Side chains at the interface of a minibinder and a CoA-binding domain

A phenylalanine, its large ring following a pair of glycines, marks a strand of our target, a CoA-binding domain-containing protein. Nearby helices offer a mixture of charged and nonpolar side chains. Every structure here is computed, and every outcome rests on a model's assessment of the interface rather than on a measurement.

Here is the target: MDYSDASLKNILQQTKTIAVVGVSMNPVRPSYFVARYLNLKGFKVLPVNPMHTGETLFGEVVHETLSDIDLPVDMVDIFRRSEAVPQIVDEALAALPDLKTIWMQIGVSHEAAAQKAQTRGITVIQNRCPKIEHQRLFGELRMGGFSTGMISSRLT

And here is our starting 65-residue minibinder: EPRYSTRREVARAARAAFRRGLREGMSPAEIIMQSDYYYLDNGDYADIGYDPRTDRVFVDFYRRR

Folding the sequences together gives this model.
């Protein structure tokens, strides 16, 4: 799964509202921090988690399901296990008429579900983090930034 | 919430936090996903990012809003 910088930039620039499925309420979990980053960067983040329905995160009520959202949604960002992706994609395609992108987090991929969404004209990103991509693509306000260097690692 | 006097102090703190995450068994991407802003005394702030294509960590500095 290889995505050009131009395509990732276009997706992120065209996106206003993101439904984050499987977002954790625990501030030490990756899904919490990624959602927080997106909110701070001006995306409207709509949290979706049946275990936390009715709670508030980043000023938005937590929805039980995608079909409970009554606003246009441009992107669904999925933090659930890959085995849960088909059901989430089916719900998104049925419930979200304005959907443009399904974004599966690092460690999350499902080729059959991705192809189903693509057949419906939906752009699919798999095994990527929107925070990581946004940081590297849109760091234009840098004031004396630098590379810190690090030990080369085996990335997965 | 700690505040830092210099960009060098931010870079040192970022490097230490990154190395701690590696010792705990986290991947570079996992470490960066959980990172937050660093704040300087003058009100400026920074975030830490990661480029998986080059396997490099970087710090961007921003003026206070």
């Amino acid at each position: 799964m290889d995505y050009s910088d131009a395509s990732l930039k276009n997706i992120l620039q065209q996106t206003k509202t993101i439904a984050v499925v499987g977002v954790s309420m625990n501030p030490v979990r990756p899904s919490y921090f990624v959602a927080r980053y997106l909110n701070l960067k001006g995306f409207k983040v709509l949290p979706v988690n049946p275990m936390h329905t009715g709670e508030t995160l980043f000023g938005e009520v937590v929805h039980e399901t995608l079909s409970d959202i009554d606003l246009p949604v441009d992107m669904v960002d999925i933090f659930r296990r890959s085995e849960a992706v088909p059901q989430i994609v089916d719900e998104a395609l049925a419930a979200l008429p304005d959907l443009k992108t399904i974004w599966m987090q690092i460690g999350v991929s499902h080729e059959a579900a991705a192809q189903k969404a693509q057949t419906r004209g939906i752009t699919v990103i798999q095994n990527r983090c929107p925070k990581i991509e946004h940081q590297r693509l849109f760091g234009e306000l840098r004031m004396g930034g630098f590379s810190t260097g690090m030990i080369s690692s085996r990335l997965t | 919430e700690p505040r830092y006097s210099t960009r060098r102090e931010v870079a040192r703190a970022a490097r230490a936090a990154f190395r701690r995450g590696l010792r705990e068994g986290m991947s570079p991407a996992e470490i960066i996903m959980q990172s937050d802003y660093y704040y300087l005394d003058n009100g400026d702030y920074a975030d830490i990012g990661y480029d998986p294509r080059t396997d490099r960590v970087f710090v961007d500095f921003y003026r206070r809003r």

Each round makes replacements in the best binder so far, which we call the parent. Only a predicted improvement is carried forward.

1. We begin with Phe58→His, in the binder's third strand, where the ring rests against target Gln135 and Arg136. In simulations of the complex, the variant is predicted to bind less favorably than the parent. It has no reliable pose, but a smaller, polar ring may cover the carbon stems of those side chains poorly.

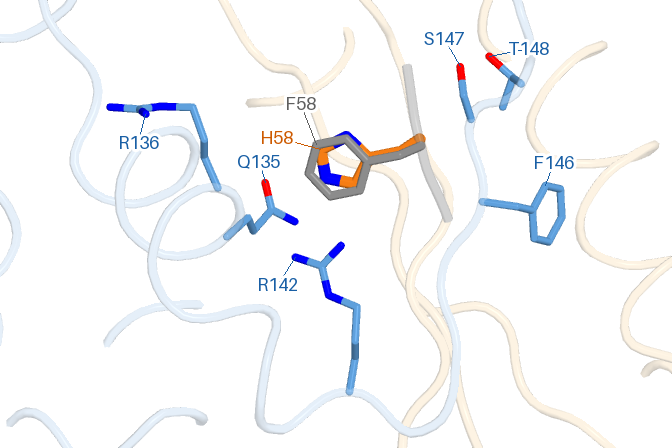
Phe58→His near target Gln135 and Arg136, with the old side chain gray, the new one orange and target residues blue. Only one of the repeated predictions is pictured each time, with dashes for its possible hydrogen bonds; some don't hold up in repeat predictions, and the text doesn't count them.

2. Ile32→Leu changes a second-helix residue that touches target Ile132 and makes a backbone hydrogen bond to Lys131. This variant is predicted to be a weaker binder. Its placement is uncertain; since the two side chains are isomers, shape probably matters here.

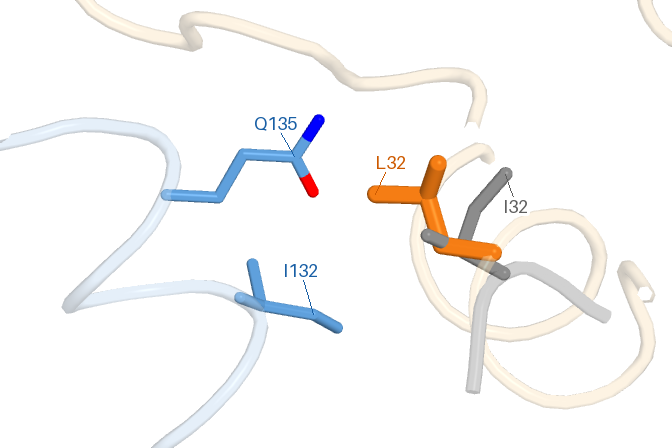
Ile32→Leu beside target Ile132 and Gln135.

3. Now take Tyr50→Met with Val57→Leu, in the second and third strands. The tyrosine grazes target Ile132 and Arg136, and the valine grazes Gly149 and Met150. Predicted affinity declines. No dependable pose emerges, and we cannot assign the loss to either replacement.

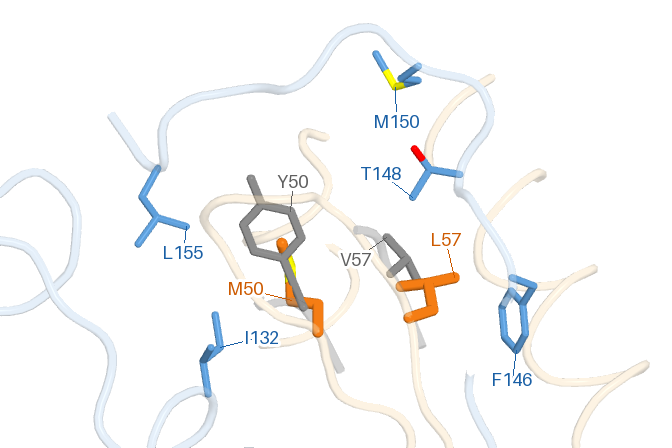
Tyr50→Met and Val57→Leu among target Ile132, Phe146 and Met150.

4. Ile32→Tyr returns us to the isoleucine lying against target Ile132. The modelled complex is less favorable than the parent's, and its geometry is unsettled. With leucine also faring worse, I infer a preference for isoleucine's compact, beta-branched shape.

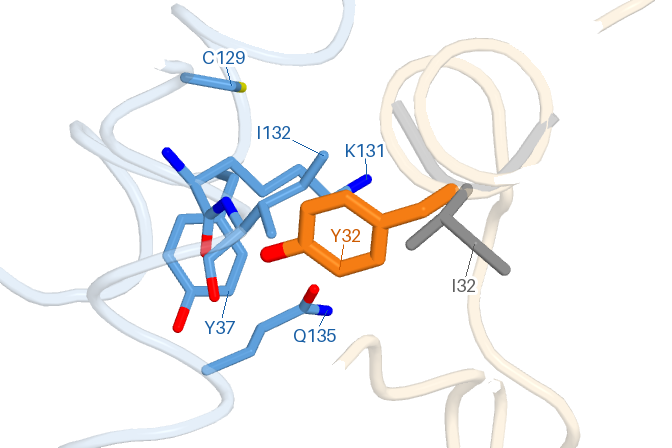
Ile32→Tyr, laid onto the parent's pose, near target Lys131 and Ile132.

5. Ala11→Trp enlarges a first-helix residue that just reaches target Thr148. The variant is predicted to bind about as well, so the parent stays. Tryptophan meets target Met143 and Gly144, while binder Phe18 gains contact with target Thr148, and binder Arg56 and Val57 with target Gly145. These additions do not explain the unchanged outcome.

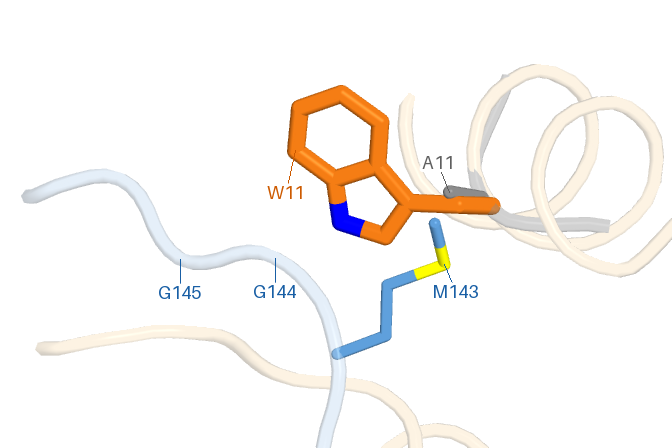
Ala11→Trp by target Met143 and Gly144, with the parent laid onto the new pose.

6. Val59→Pro alters a third-strand residue in light contact with target Phe146 and Thr148. Computed affinity falls. We have no trustworthy pose, but proline lacks an amide hydrogen and constrains the backbone, so it plausibly disrupts strand pairing.

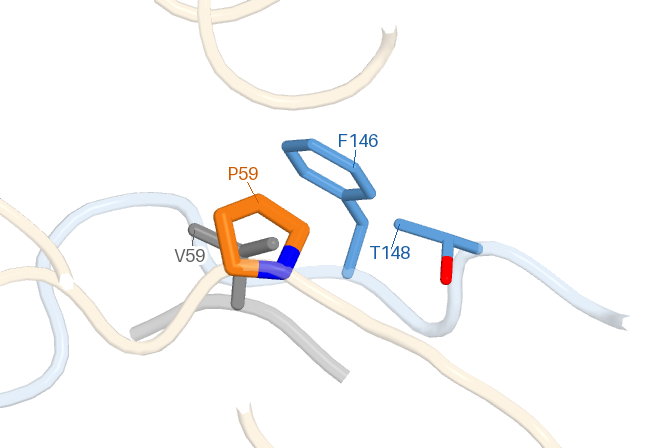
Val59→Pro, laid onto the parent's pose, near target Phe146 and Thr148.

7. Met33→Leu and Gln34→Tyr come together in the second helix. Both original residues touch target Pro30, and methionine also reaches Val34, Gln105 and Cys129. This variant is predicted to bind less favorably and cannot be placed with confidence. Leucine may lack methionine's flexible reach, or tyrosine may crowd the site.

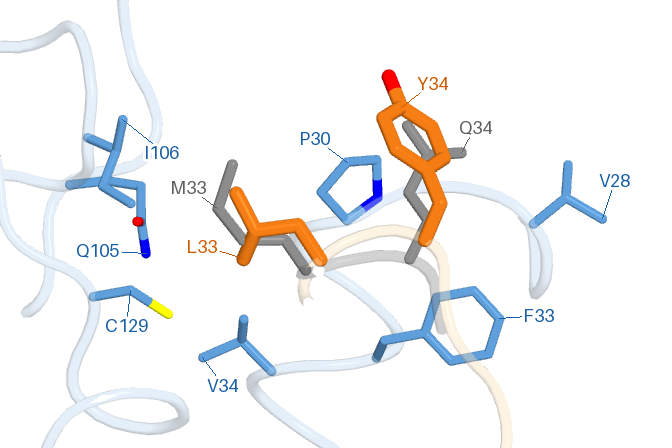
Met33→Leu and Gln34→Tyr with target Pro30, Val34, Gln105 and Cys129.

8. Pro52→Tyr changes a loop residue that skims target Ile132, Glu133 and Arg136. The variant is a stronger predicted binder and becomes the parent. Tyrosine lies against those same residues and hydrogen-bonds to Glu133 and Arg136, so a ring with a polar tip seems to suit this mixed surface. Binder Arg53 also gains a salt bridge to target Asp2, while binder Phe58 loses its packing against Arg136.

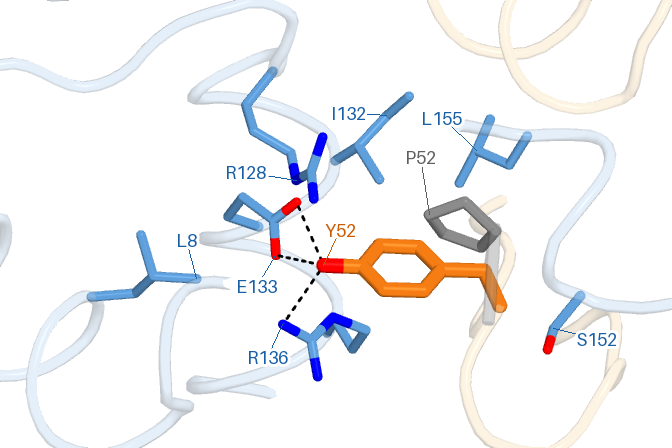
Pro52→Tyr beside target Ile132, Glu133 and Arg136.

9. Next come Arg15→Phe and Asp60→Asn. The first-helix arginine leans on target Phe146, and the third-strand aspartate forms a salt bridge with target Arg142. Predicted affinity improves greatly, and both replacements are carried forward. Phenylalanine covers target Gly144, Gly145 and Phe146, while asparagine hydrogen-bonds to Arg142 and the Gln135 backbone. Elsewhere, binder Leu22 now meets target Thr148. The glycines probably leave room for a flat ring, and an amide can donate a hydrogen bond where a carboxylate cannot, but we cannot divide the credit.

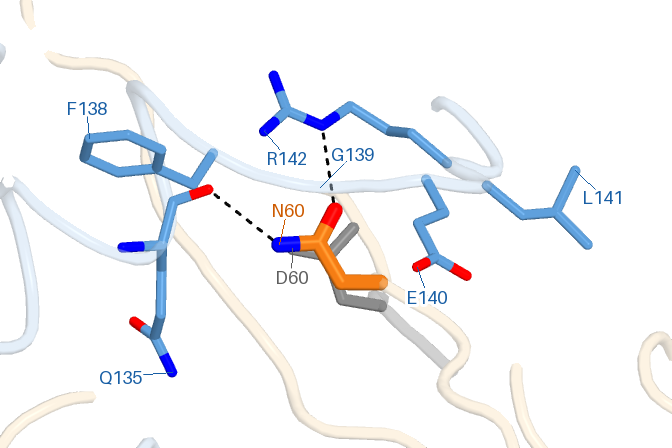
Asp60→Asn near target Gln135 and Arg142.

10. Asp36→Trp replaces a loop residue that touches target Phe33 and pairs its charge with Arg36. The variant is expected to bind less favorably than the parent. Tryptophan still touches both, but the salt bridge disappears, as does binder Tyr39's hydrogen bond to target Arg36. Bulk apparently cannot make up for those polar interactions.

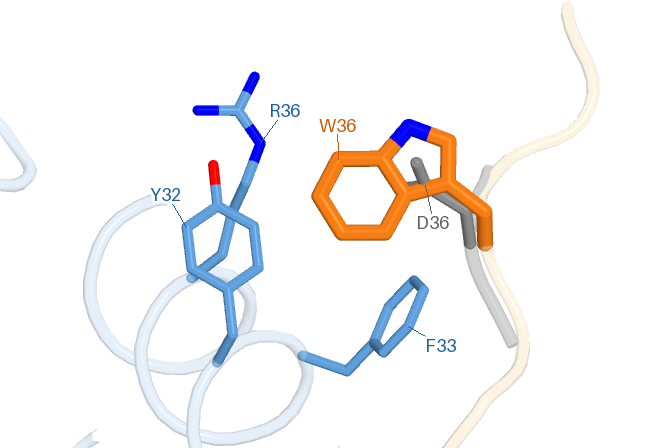
Asp36→Trp beside target Phe33 and Arg36.

11. Next door, Tyr37→Phe removes the hydroxyl from a ring resting on target Leu40. This variant is predicted to bind more strongly and becomes the parent. The ring now also contacts the target's own Tyr37 and Lys41, suggesting that a nonpolar tip settles better here. Binder Tyr45 gains a hydrogen bond to that lysine, while binder Ser27 loses one to the backbone of target Thr156.

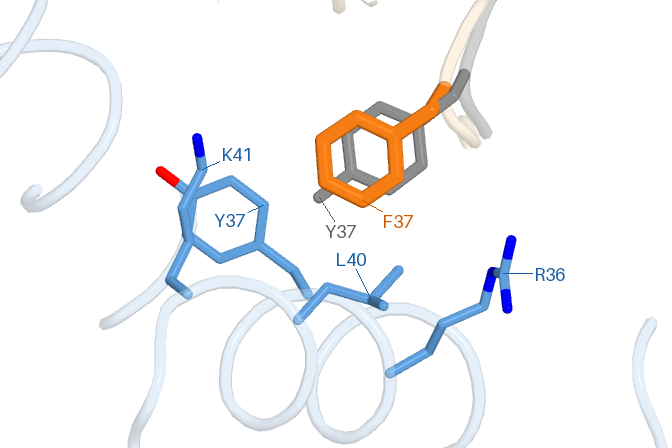
Binder Tyr37→Phe with target Tyr37, Leu40 and Lys41.

12. Consider Tyr45→Met with Arg56→Asp. The second-strand tyrosine hydrogen-bonds to target Lys41; the third-strand arginine bonds to the target's Gly145 backbone and lies along Phe146 and Ser147. Expected affinity is about unchanged, so we keep the parent. Methionine finds no lasting contact, aspartate hydrogen-bonds to target Ser147, and binder Phe15 picks up target Gly144. Gains and losses may cancel.

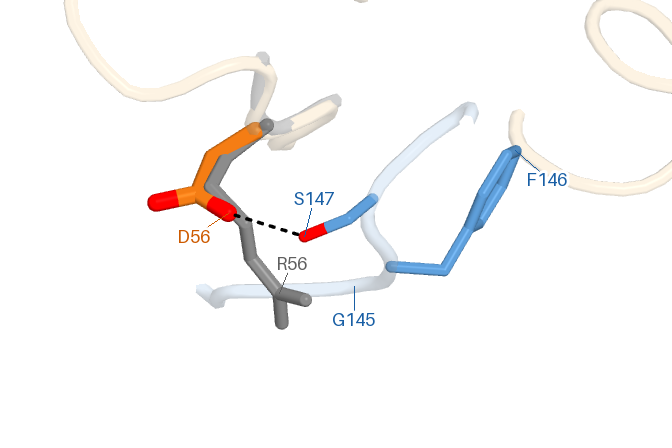
Arg56→Asp by target Gly145, Phe146 and Ser147.

13. Arg7→Lys shortens a first-helix side chain that touches target Leu141. The variant is predicted to bind about as favorably, and the parent stays. Lysine only brushes target Leu141 and Met143, suggesting that arginine's packing contributes little.

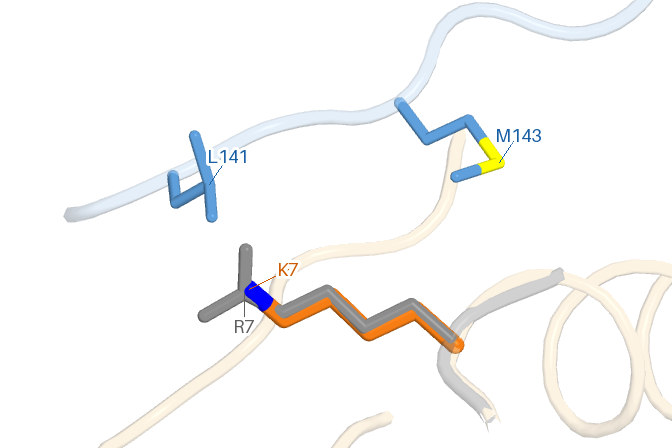
Arg7→Lys near target Leu141 and Met143.

14. Tyr50→Trp enlarges a second-strand ring that now sits against target Thr148. The variant is predicted to be a similarly effective binder and is not retained. Tryptophan makes only glancing contacts with target Ile132, Arg136, Thr148 and Leu155, while binder Pro28 gains contact with that threonine. The larger ring seems to find no snug pocket.

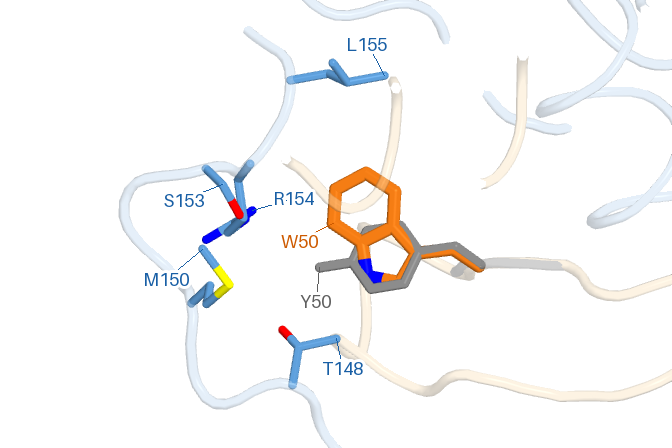
Tyr50→Trp near target Thr148, Met150 and Leu155.

15. Asp51→Tyr comes with Arg56→Ile. The second-strand aspartate touches target Arg136, and the binder's arginine spans target Gly145 to Ser147. Computed affinity declines. Tyrosine keeps the Arg136 contact, but isoleucine retains only Ser147, and new contacts from binder Asp55 and Phe58 do not compensate. Since the variant with aspartate at position 56 holds level, losing arginine alone is an incomplete explanation. Removing the negative charge at 51, or all side-chain hydrogen bonding at 56, may matter.

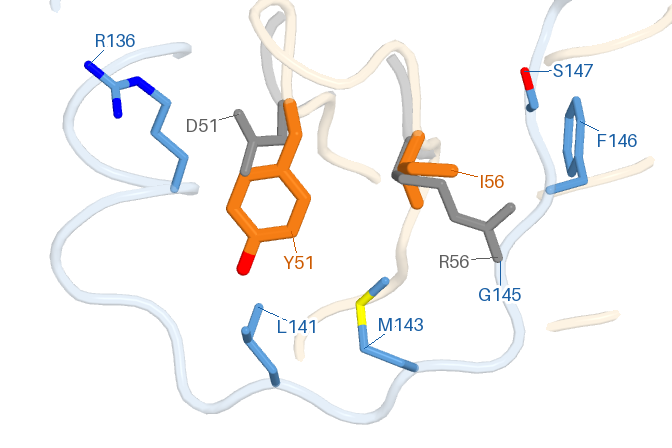
Asp51→Tyr and Arg56→Ile with target Arg136, Gly145, Phe146 and Ser147.

16. Gly49→Ser adds a side chain where the second strand lightly meets target Gln135. Modelled binding is about as favorable as before, so the parent stays. Serine presses against Gln135 as binder Phe58 loses that contact. Binder Phe15 and Phe58 reach target Gly144, while binder Arg7 leaves target Leu141. This looks like a redistribution of contacts without net benefit.

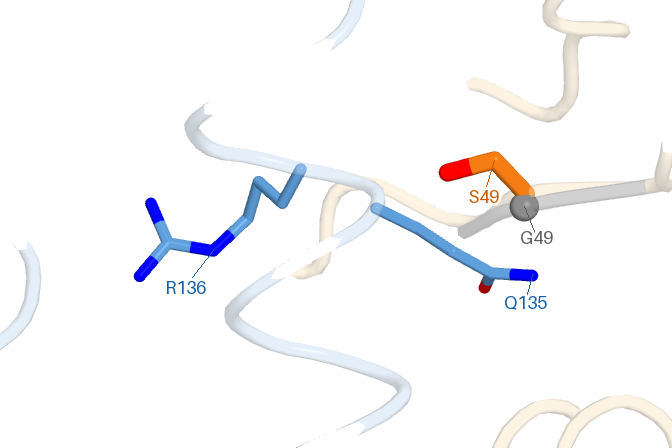
Gly49→Ser beside target Gln135 and Arg136.

The best design is therefore the parent from round 11, carrying Arg15→Phe, Tyr37→Phe, Pro52→Tyr and Asp60→Asn. It is predicted to bind far better than the start, with a confidently modelled interface.

Here is its sequence: EPRYSTRREVARAAFAAFRRGLREGMSPAEIIMQSDFYYLDNGDYADIGYDYRTDRVFVNFYRRR

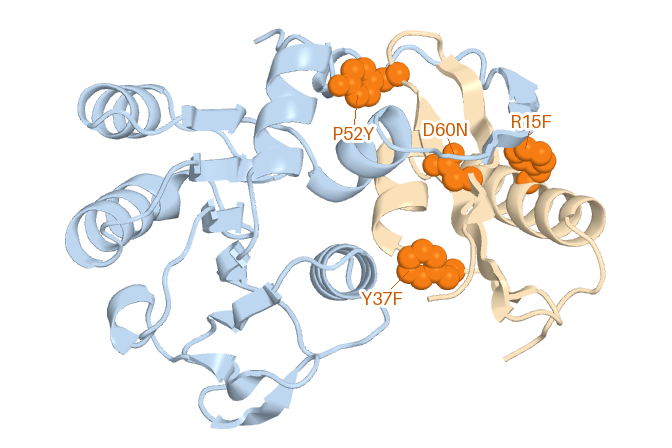
The whole final complex, with the target pale blue, the binder pale orange and side chains that differ from the start as orange spheres.

So what does this target want? The predictions favor rings matched to their surroundings: tyrosine at binder position 52, bonding to target Glu133 and Arg136, and phenylalanine at 37, against target Tyr37, Leu40 and Lys41. As a pair, they favor binder Phe15 beside target Phe146 and binder Asn60 beside target Arg142.

They also favor keeping the binder's beta-branched Ile32, acidic Asp36, aromatic Phe58 and the Met33 and Gln34 pair. Its third strand should remain free to pair with the target's backbone through Val57, Val59 and Phe61, which argues against proline at 59. Extra bulk alone earns no predicted reward: tryptophan changes little at 11 or 50, and is unfavorable at 36, where it replaces a salt bridge.